Researcher: The binder covers a mostly helical surface of an archaeal HEAT repeat domain-containing protein, where tryptophans lie among charged side chains.

The target is: MTSERQERINEDLRSGERGRVVQALDSLNEMLRAREADDTSIPPLTVLLCDDDARIRREATWSVGKLAQNKAIDHAPLDRLIALLGDEDAEVRENAAWALGEGAGVGIGQEEAIERLNALLGDGSAQVRGMAVWALGRMAERMRLAHRSSIPLLEGLLDDKSLHVRKGAEWTLERIRALDPRT

The starting nanobody is: QVQLVESGGGLVQAGGSLRLSCAASERRFSRLDMGWFRQAPGKEREFVAAIRWFDEGTDYADSVKGRFTISRDNNKNTISLQMNSLKPEDTAVYYCAARDESSDSYGPEDFDHWGQGTQVTVSS

Folding the sequences together gives this model.
């Protein structure tokens, strides 16, 4: 049952007024950290995923991922999250990959994400590369969604400058290879 | 702009236990490597424990292994250090630390953000 606090937050998220939207995103963050928010914010967040302001896209994408992390989500705007893997803003790309990985933990994901996540394995940001690696591993582990095209790309990341990218690549390769014994 | 605030320090007798907590102000907390360092008077700041965000793997200094346990709560944006079987040698200011990029080492220079510290005093 949705609280009056969250109902008011949802109204403000839909307001079209930057100040109200920003304040509502902050208030929603507090509820998400307390595990008090439900997925009634998904419809207004889905609109905000396409906002012209990268700061709003960052926060909206994070909020969707946090709902998934909290297991408080039945369905997610997968097509929009996948599109955000190509966002001009690196933090939005990172948040979108994270949201997809968290979604996999609750059975939300689709194969179409794999090609876009593969492209992020060459991203200039170590945070984005690492998150894409992790998301691929989560999809393989939790949903058995994987494609062998990821394997040579992940093998290249075993020499990545970033430790967590290297460790992630090892972790993810193990899970993808387990699904396809021919390789 | 990551702010880290430690709590839970105090005075305890040798053989006792304390639990330290560190609250972070960062929304991306669940995607940071976190750790604890300590500094005794007249000594250099030294590594105590770390927990990686990616696989939640933990590492400990040899001097605390088996006695201390690091943990994290991604919903509360906190890490904790459970300290058991405390010795006078554990007396120090304990610092919470975080880093944006992973490193192969756990020197103070490998961490980007620091708390103000909390005093732990272990009496004999």
């Amino acid at each position: 049952m949705t609280s009056e606090r969250q109902e008011r937050i949802n109204e403000d998220l839909r307001s079209g007024e930057r100040g109200r939207v920003v304040q509502a995103l902050d208030s929603l963050n507090e509820m998400l950290r307390a595990r008090e928010a439900d997925d009634t914010s998904i419809p207004p967040l889905t609109v905000l995923l396409c906002d012209d302001d990268a700061r709003i896209r960052r926060e909206a994408t994070w909020s969707v991922g946090k709902l998934a992390q909290n297991k408080a989500i039945d369905h997610a705007p997968l097509d929009r999250l996948i599109a955000l893997l190509g966002d001009e803003d690196a933090e939005v790309r990172e948040n979108a990959a994270w949201a997809l990985g968290e979604g996999a933990g609750v059975g939300i994901g689709q194969e179409e994400a794999i090609e876009r996540l593969n492209a992020l394995l060459g991203d200039g940001s170590a945070q984005v590369r690492g998150m894409a690696v992790w998301a691929l591993g989560r999809m393989a582990e939790r949903m058995r969604l994987a494609h062998r095209s990821s394997i040579p790309l992940l093998e290249g990341l075993l020499d990545d400058k970033s430790l967590h990218v290297r460790k992630g690549a090892e972790w993810t390769l193990e899970r993808i290879r387990a699904l396809d014994p021919r390789t | 702009q990551v702010q880290l605030v430690e709590s839970g320090g105090g005075l305890v007798q040798a053989g006792g236990s304390l639990r330290l907590s560190c609250a972070a102000s960062e929304r991306r907390f669940s995607r940071l490597d976190m750790g604890w360092f300590r500094q005794a008077p007249g000594k250099e700041r030294e590594f105590v424990a770390a927990i990686r965000w990616f696989d939640e793997g933990t590492d400990y200094a040899d001097s605390v292994k088996g006695r201390f346990t690091i943990s994290r709560d991604n919903n509360k944006n906190t890490i904790s250090l459970q300290m058991n079987s405390l010795k006078p040698e554990d007396t120090a200011v304990y610092y919470c630390a975080a880093r944006d990029e992973s490193s192969d080492s756990y020197g103070p220079e490998d961490f980007d953000h620091w708390g103000q510290g909390t005093q732990v005093t272990v009496s004999s």

Modeller: All structures and binding outcomes here are computed by a model, not measured. Numbering runs sequentially along each chain, without an antibody scheme, and every substitution is in the binder.

Researcher: Does binding rise after W53Y+F54L in CDR2?

Modeller: No, it is predicted to fall. Originally, W53 rests against target M131, W134 and H164, and F54 against target W134, K167 and G168. Smaller side chains may cover this patch less well, but the variant has no reliable pose to examine. The starting design remains the current lead.

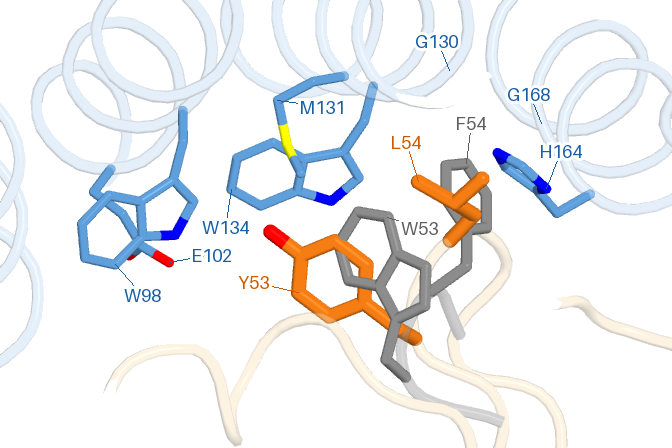
W53Y+F54L near target M131, W134 and H164, with old side chains gray, new ones orange and target residues blue. Each close-up shows one of several predicted models, with close polar atoms joined by dashes; a bond that most other predictions lack is treated as absent in the text.

Researcher: With R27V+S30R in CDR1, does binding drop?

Modeller: Yes, it drops in the prediction. R27 forms salt bridges with target D26 and E59, which valine cannot do, while S30 only grazes target Q69 and W98. Losing those charge pairs could matter, though the new pose is uncertain.

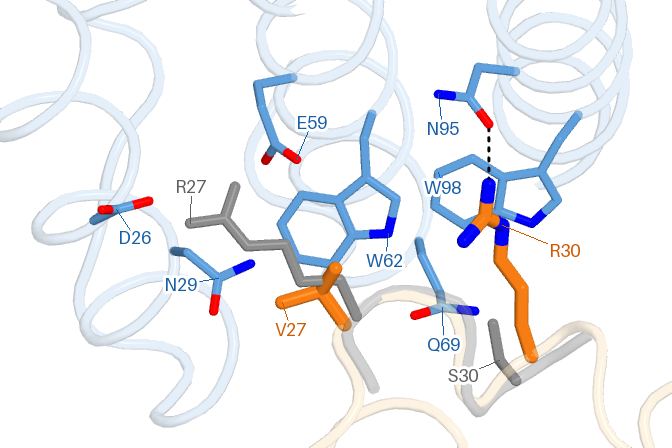
R27V+S30R near target D26, E59, W62 and Q69.

Researcher: Does R31H+D100Q improve recognition of the target?

Modeller: No, predicted recognition worsens. In CDR1, R31 pairs with target E94, hydrogen-bonds to N95 and lies against W98 and M131. D100, in CDR3, just brushes target Q127. Shorter, mostly neutral histidine probably cannot replace arginine, but no dependable pose confirms that.

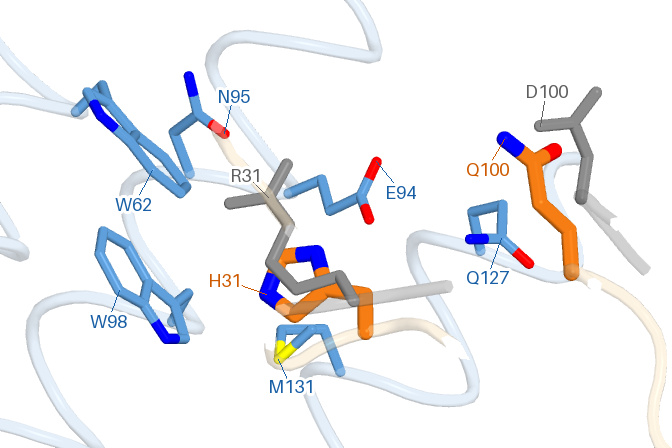
R31H+D100Q near target E94, N95, W98 and Q127.

Researcher: Does binding rise with R27Y+D104Y?

Modeller: No, it is predicted to fall sharply. Tyrosines remove the charges behind R27's salt bridges and the one from CDR3's D104 to target R166. The model cannot place this variant confidently, and either loss could contribute.

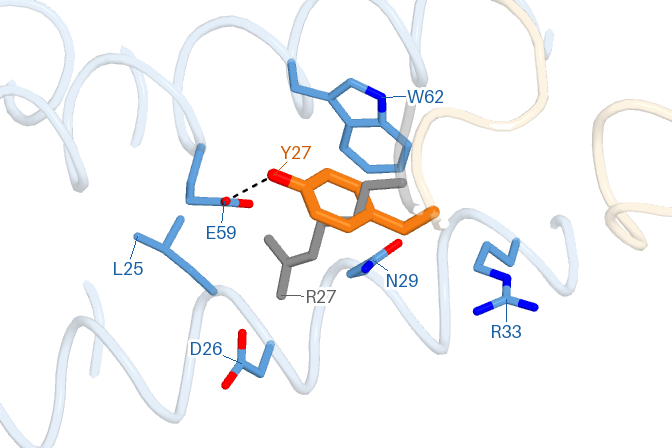
R27Y near target D26, E59 and W62.

Researcher: Take S30V+E101Q. Does binding drop?

Modeller: No, predicted binding climbs greatly, and this becomes the current lead. Both old residues hardly touch the target. V30 now packs against target K66 and W98, with a backbone hydrogen bond to Q69, while Q101 in CDR3 meets target H164 and G168. The pose shifts: binder W53 reaches target W98, F54 reaches R138 and R28 bonds to Q127, although framework contacts with target K66 and R35 disappear. Added nonpolar surface and one less charge may both help.

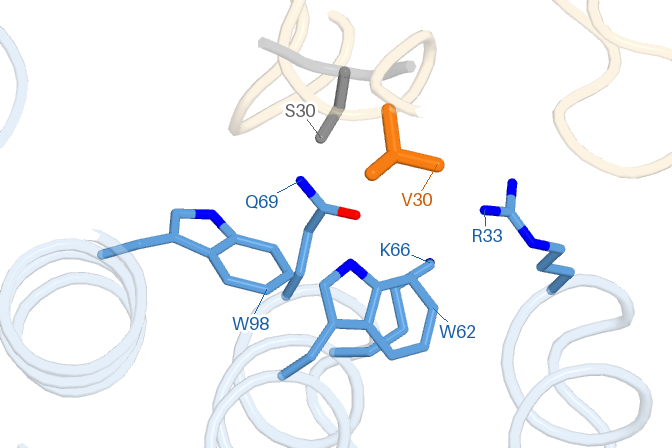
S30V near target K66, Q69 and W98.

Researcher: Does E56M+D104K improve recognition?

Modeller: No, modelled recognition worsens greatly. In the current lead, CDR2's E56 pairs with target R35, and D104 with target R175, despite nearby E174. M56 makes no lasting contact, and K104 pairs with target E170 instead. That new bridge apparently cannot offset the losses.

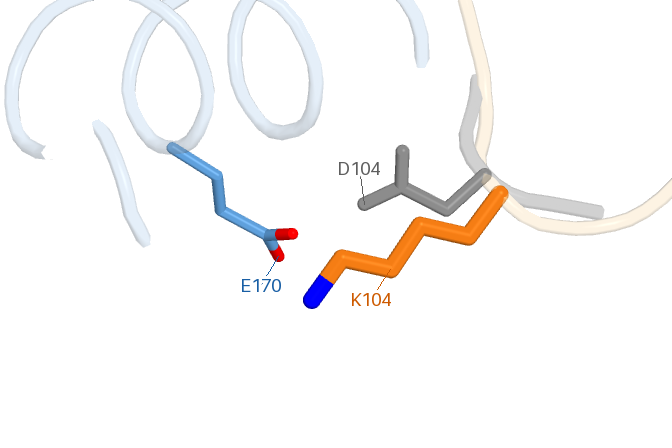
D104K near target E170, with the old binder laid onto the new pose.

Researcher: Does binding rise after V30I+S103R?

Modeller: No, it is expected to fall. I30 keeps valine's contacts and adds target W62. In CDR3, R103 lies against target K167, which serine only skims. Bringing positive charges together might cost something, but the contacts alone do not explain the decline.

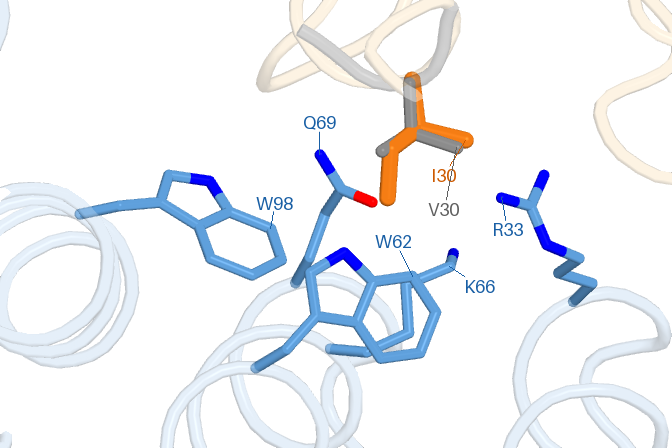
V30I near target W62, K66, Q69 and W98.

Researcher: For E56L+D110Y, does binding drop?

Modeller: Yes, the predicted drop is large. L56 scarcely reaches target R35, and Y110 in CDR3 rests on target K167 without aspartate's salt bridge. Binder F54 also loses target W171. These basic target residues seem to prefer acidic partners.

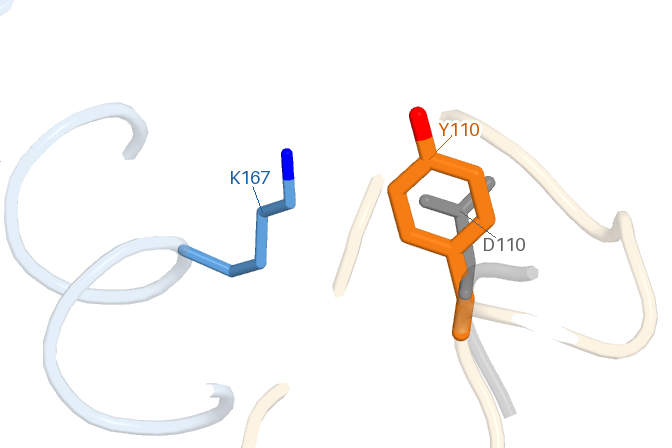
D110Y beside target K167.

Researcher: Does F54L+D100S give better recognition?

Modeller: No, predicted recognition is much worse. In the current lead, F54 spans target W134, R138 and W171, and D100 touches target H164. Both replacements are smaller and may leave gaps, though the variant's pose is unreliable.

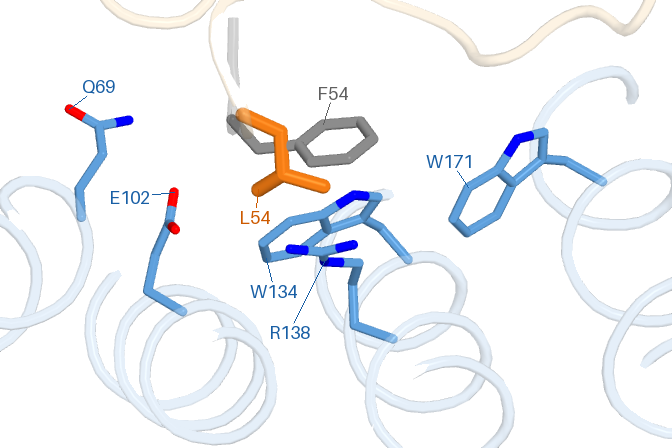
F54L near target W134, R138 and W171, with the variant laid onto the earlier design's pose.

Researcher: Does binding rise with R28K+S102T?

Modeller: Yes, it rises in the prediction, making this the current lead. In CDR1, K28 gives up arginine's hydrogen bond to target Q127. In CDR3, T102 packs against target W171, which serine barely reaches, and Q101 gains a hydrogen bond to the backbone of target G130. Threonine's extra methyl plausibly suits the tryptophan, but neither substitution is tested alone.

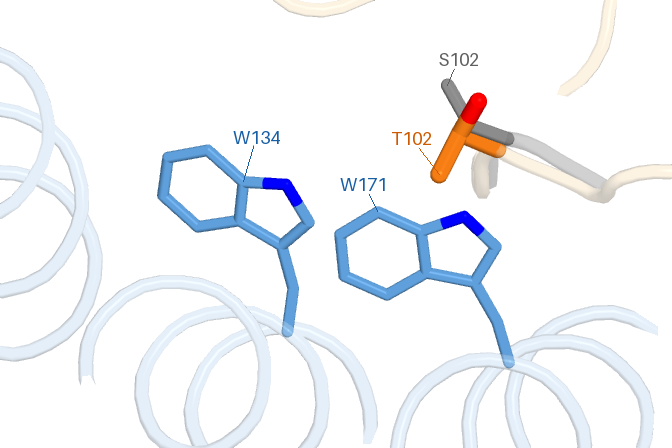
S102T near target W134 and W171.

Researcher: Consider M34A+D110E. Does binding drop?

Modeller: No, computed binding climbs, and this is now the current lead. CDR1 position 34 has no stable target contact either way, and E110 packs against target K167 in place of the salt bridge. Binder R27, V30 and R31 all gain packing on target W62, while V30 leaves K66 and W98 and Q101 loses its G130 bond. CDR1 may settle differently, but the cause is unclear.

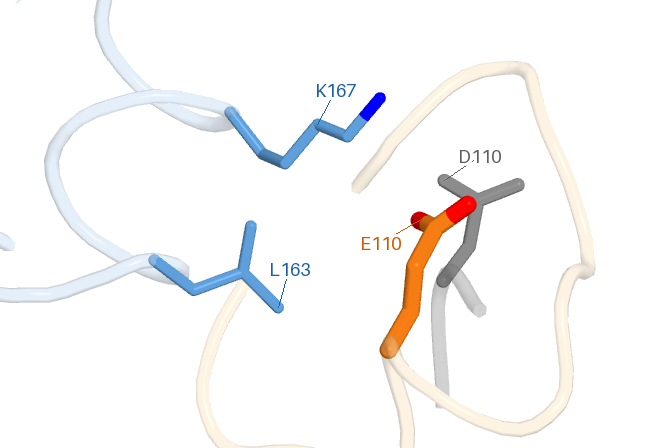
D110E near target L163 and K167.

Researcher: Does W53L+T102F improve recognition?

Modeller: No, it worsens greatly in the model. W53 lies against target W98 and W134, whereas L53 only brushes Q69. F102 keeps the contact with target W171, but binder R31 loses packing on target E94 and M131. Leucine seems too small to link the two tryptophans.

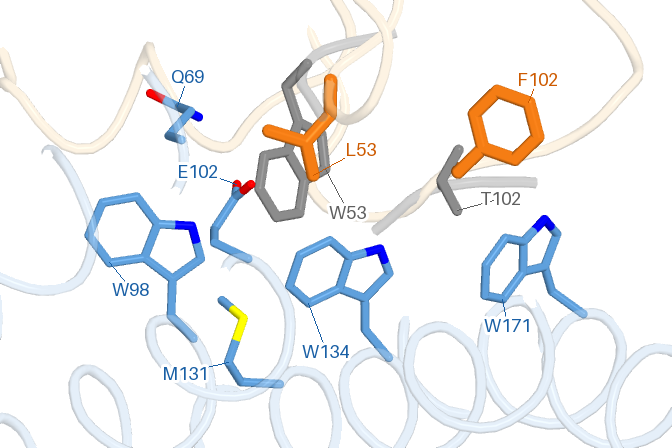
W53L+T102F near target W98, W134 and W171.

Researcher: Does binding rise after K28I+F54V?

Modeller: No, it is predicted to fall steeply. Position 28 grazes target W62 either way. V54 keeps target W134 but loses R138 and W171, suggesting that this site needs the reach of an aromatic ring.

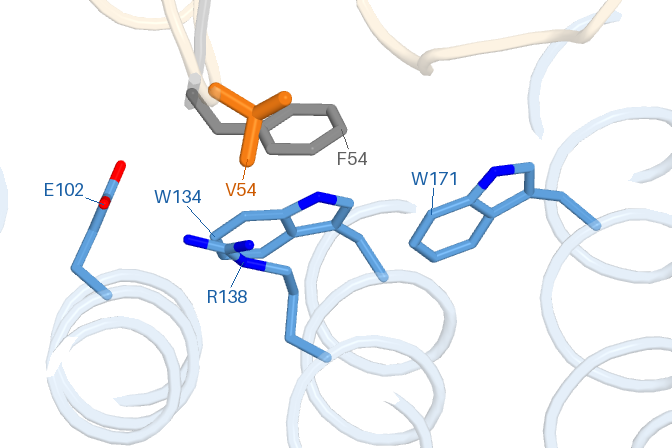
F54V near target W134, R138 and W171.

Researcher: With Q101D+E110D, does binding drop?

Modeller: Yes, predicted binding drops a lot. D101 still touches target H164, and D110 regains the K167 salt bridge, yet binder R31 loses packing on target E94 and F54 on R138. A charge at 101 may be unwelcome, which would also fit the earlier glutamate there.

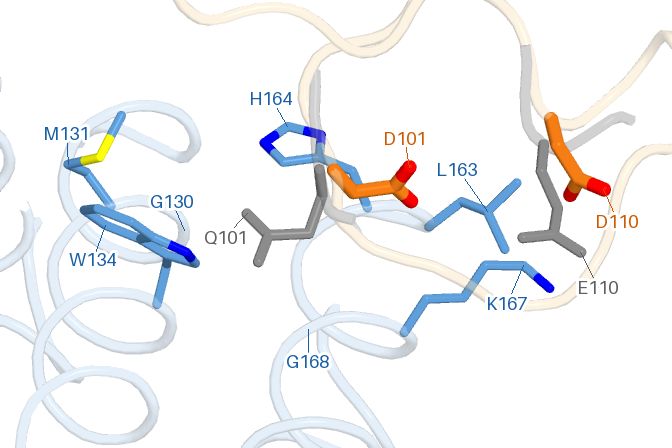
Q101D+E110D near target H164 and K167.

Researcher: Does K28V+S103R improve recognition?

Modeller: No, predicted recognition worsens. V28, like lysine, only skims target W62. R103 again meets target K167, while binder E110 loses that residue and T102 loses target W171. Arginine may crowd its neighbours.

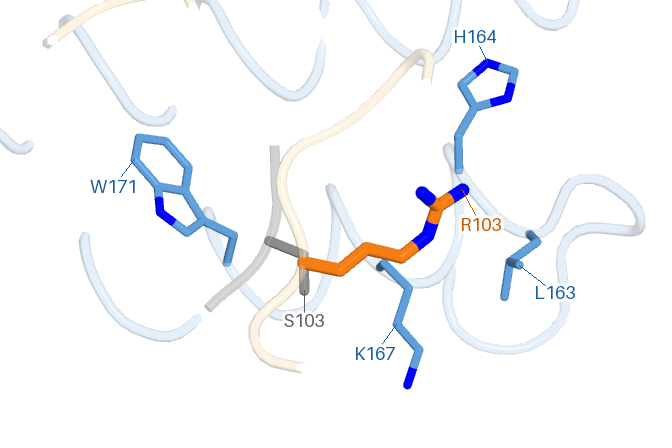
S103R near target K167 and W171.

Researcher: Does binding rise with V30I+W53Y?

Modeller: No, the model predicts a large fall. I30 adds target K66 and W98 but lacks valine's backbone bond to Q69. Y53 keeps target W134 and trades packing on W98 for a hydrogen bond, and framework N75 loses target A34. Tryptophan's broader ring probably fits better.

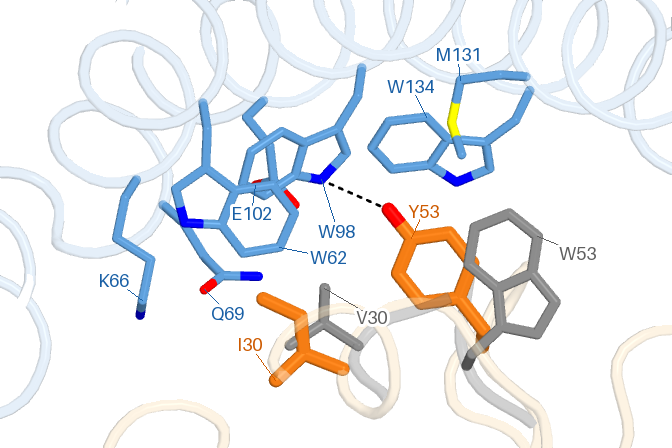
V30I+W53Y near target Q69, W98 and W134, with the old binder laid onto the new pose.

Researcher: Which design is best overall?

Modeller: The one carrying R28K+S30V+M34A+E101Q+S102T+D110E. It is predicted to bind far better than the start, with a confidently modelled interface.

Its sequence is: QVQLVESGGGLVQAGGSLRLSCAASERKFVRLDAGWFRQAPGKEREFVAAIRWFDEGTDYADSVKGRFTISRDNNKNTISLQMNSLKPEDTAVYYCAARDQTSDSYGPEEFDHWGQGTQVTVSS

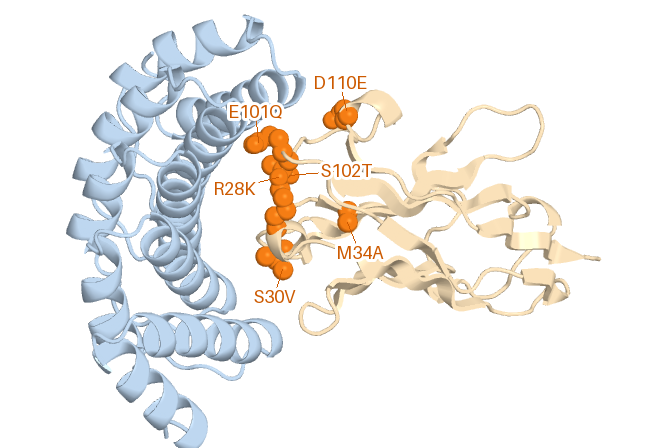
The final complex, with the target pale blue, the binder pale orange and side chains that differ from the start as orange spheres.

Researcher: What does this target want from a binder?

Modeller: The predictions favor arginines at binder 27 and 31, facing target E59 and E94, and large aromatics, W53 and F54, across target W98, W134, R138 and W171. They favor compact V30 by target W62, neutral Q101 by H164 and T102 against W171. Acidic side chains are preferred at binder 104 and 110, near target R175 and K167, and apparently at 56.

Since substitutions come in pairs, each preference is an inference. The predictions argue against shrinking the aromatics, removing those charges, or introducing isoleucine at 30, an acid at 101 or arginine at 103. An extra contact or salt bridge does not by itself mean better predicted binding.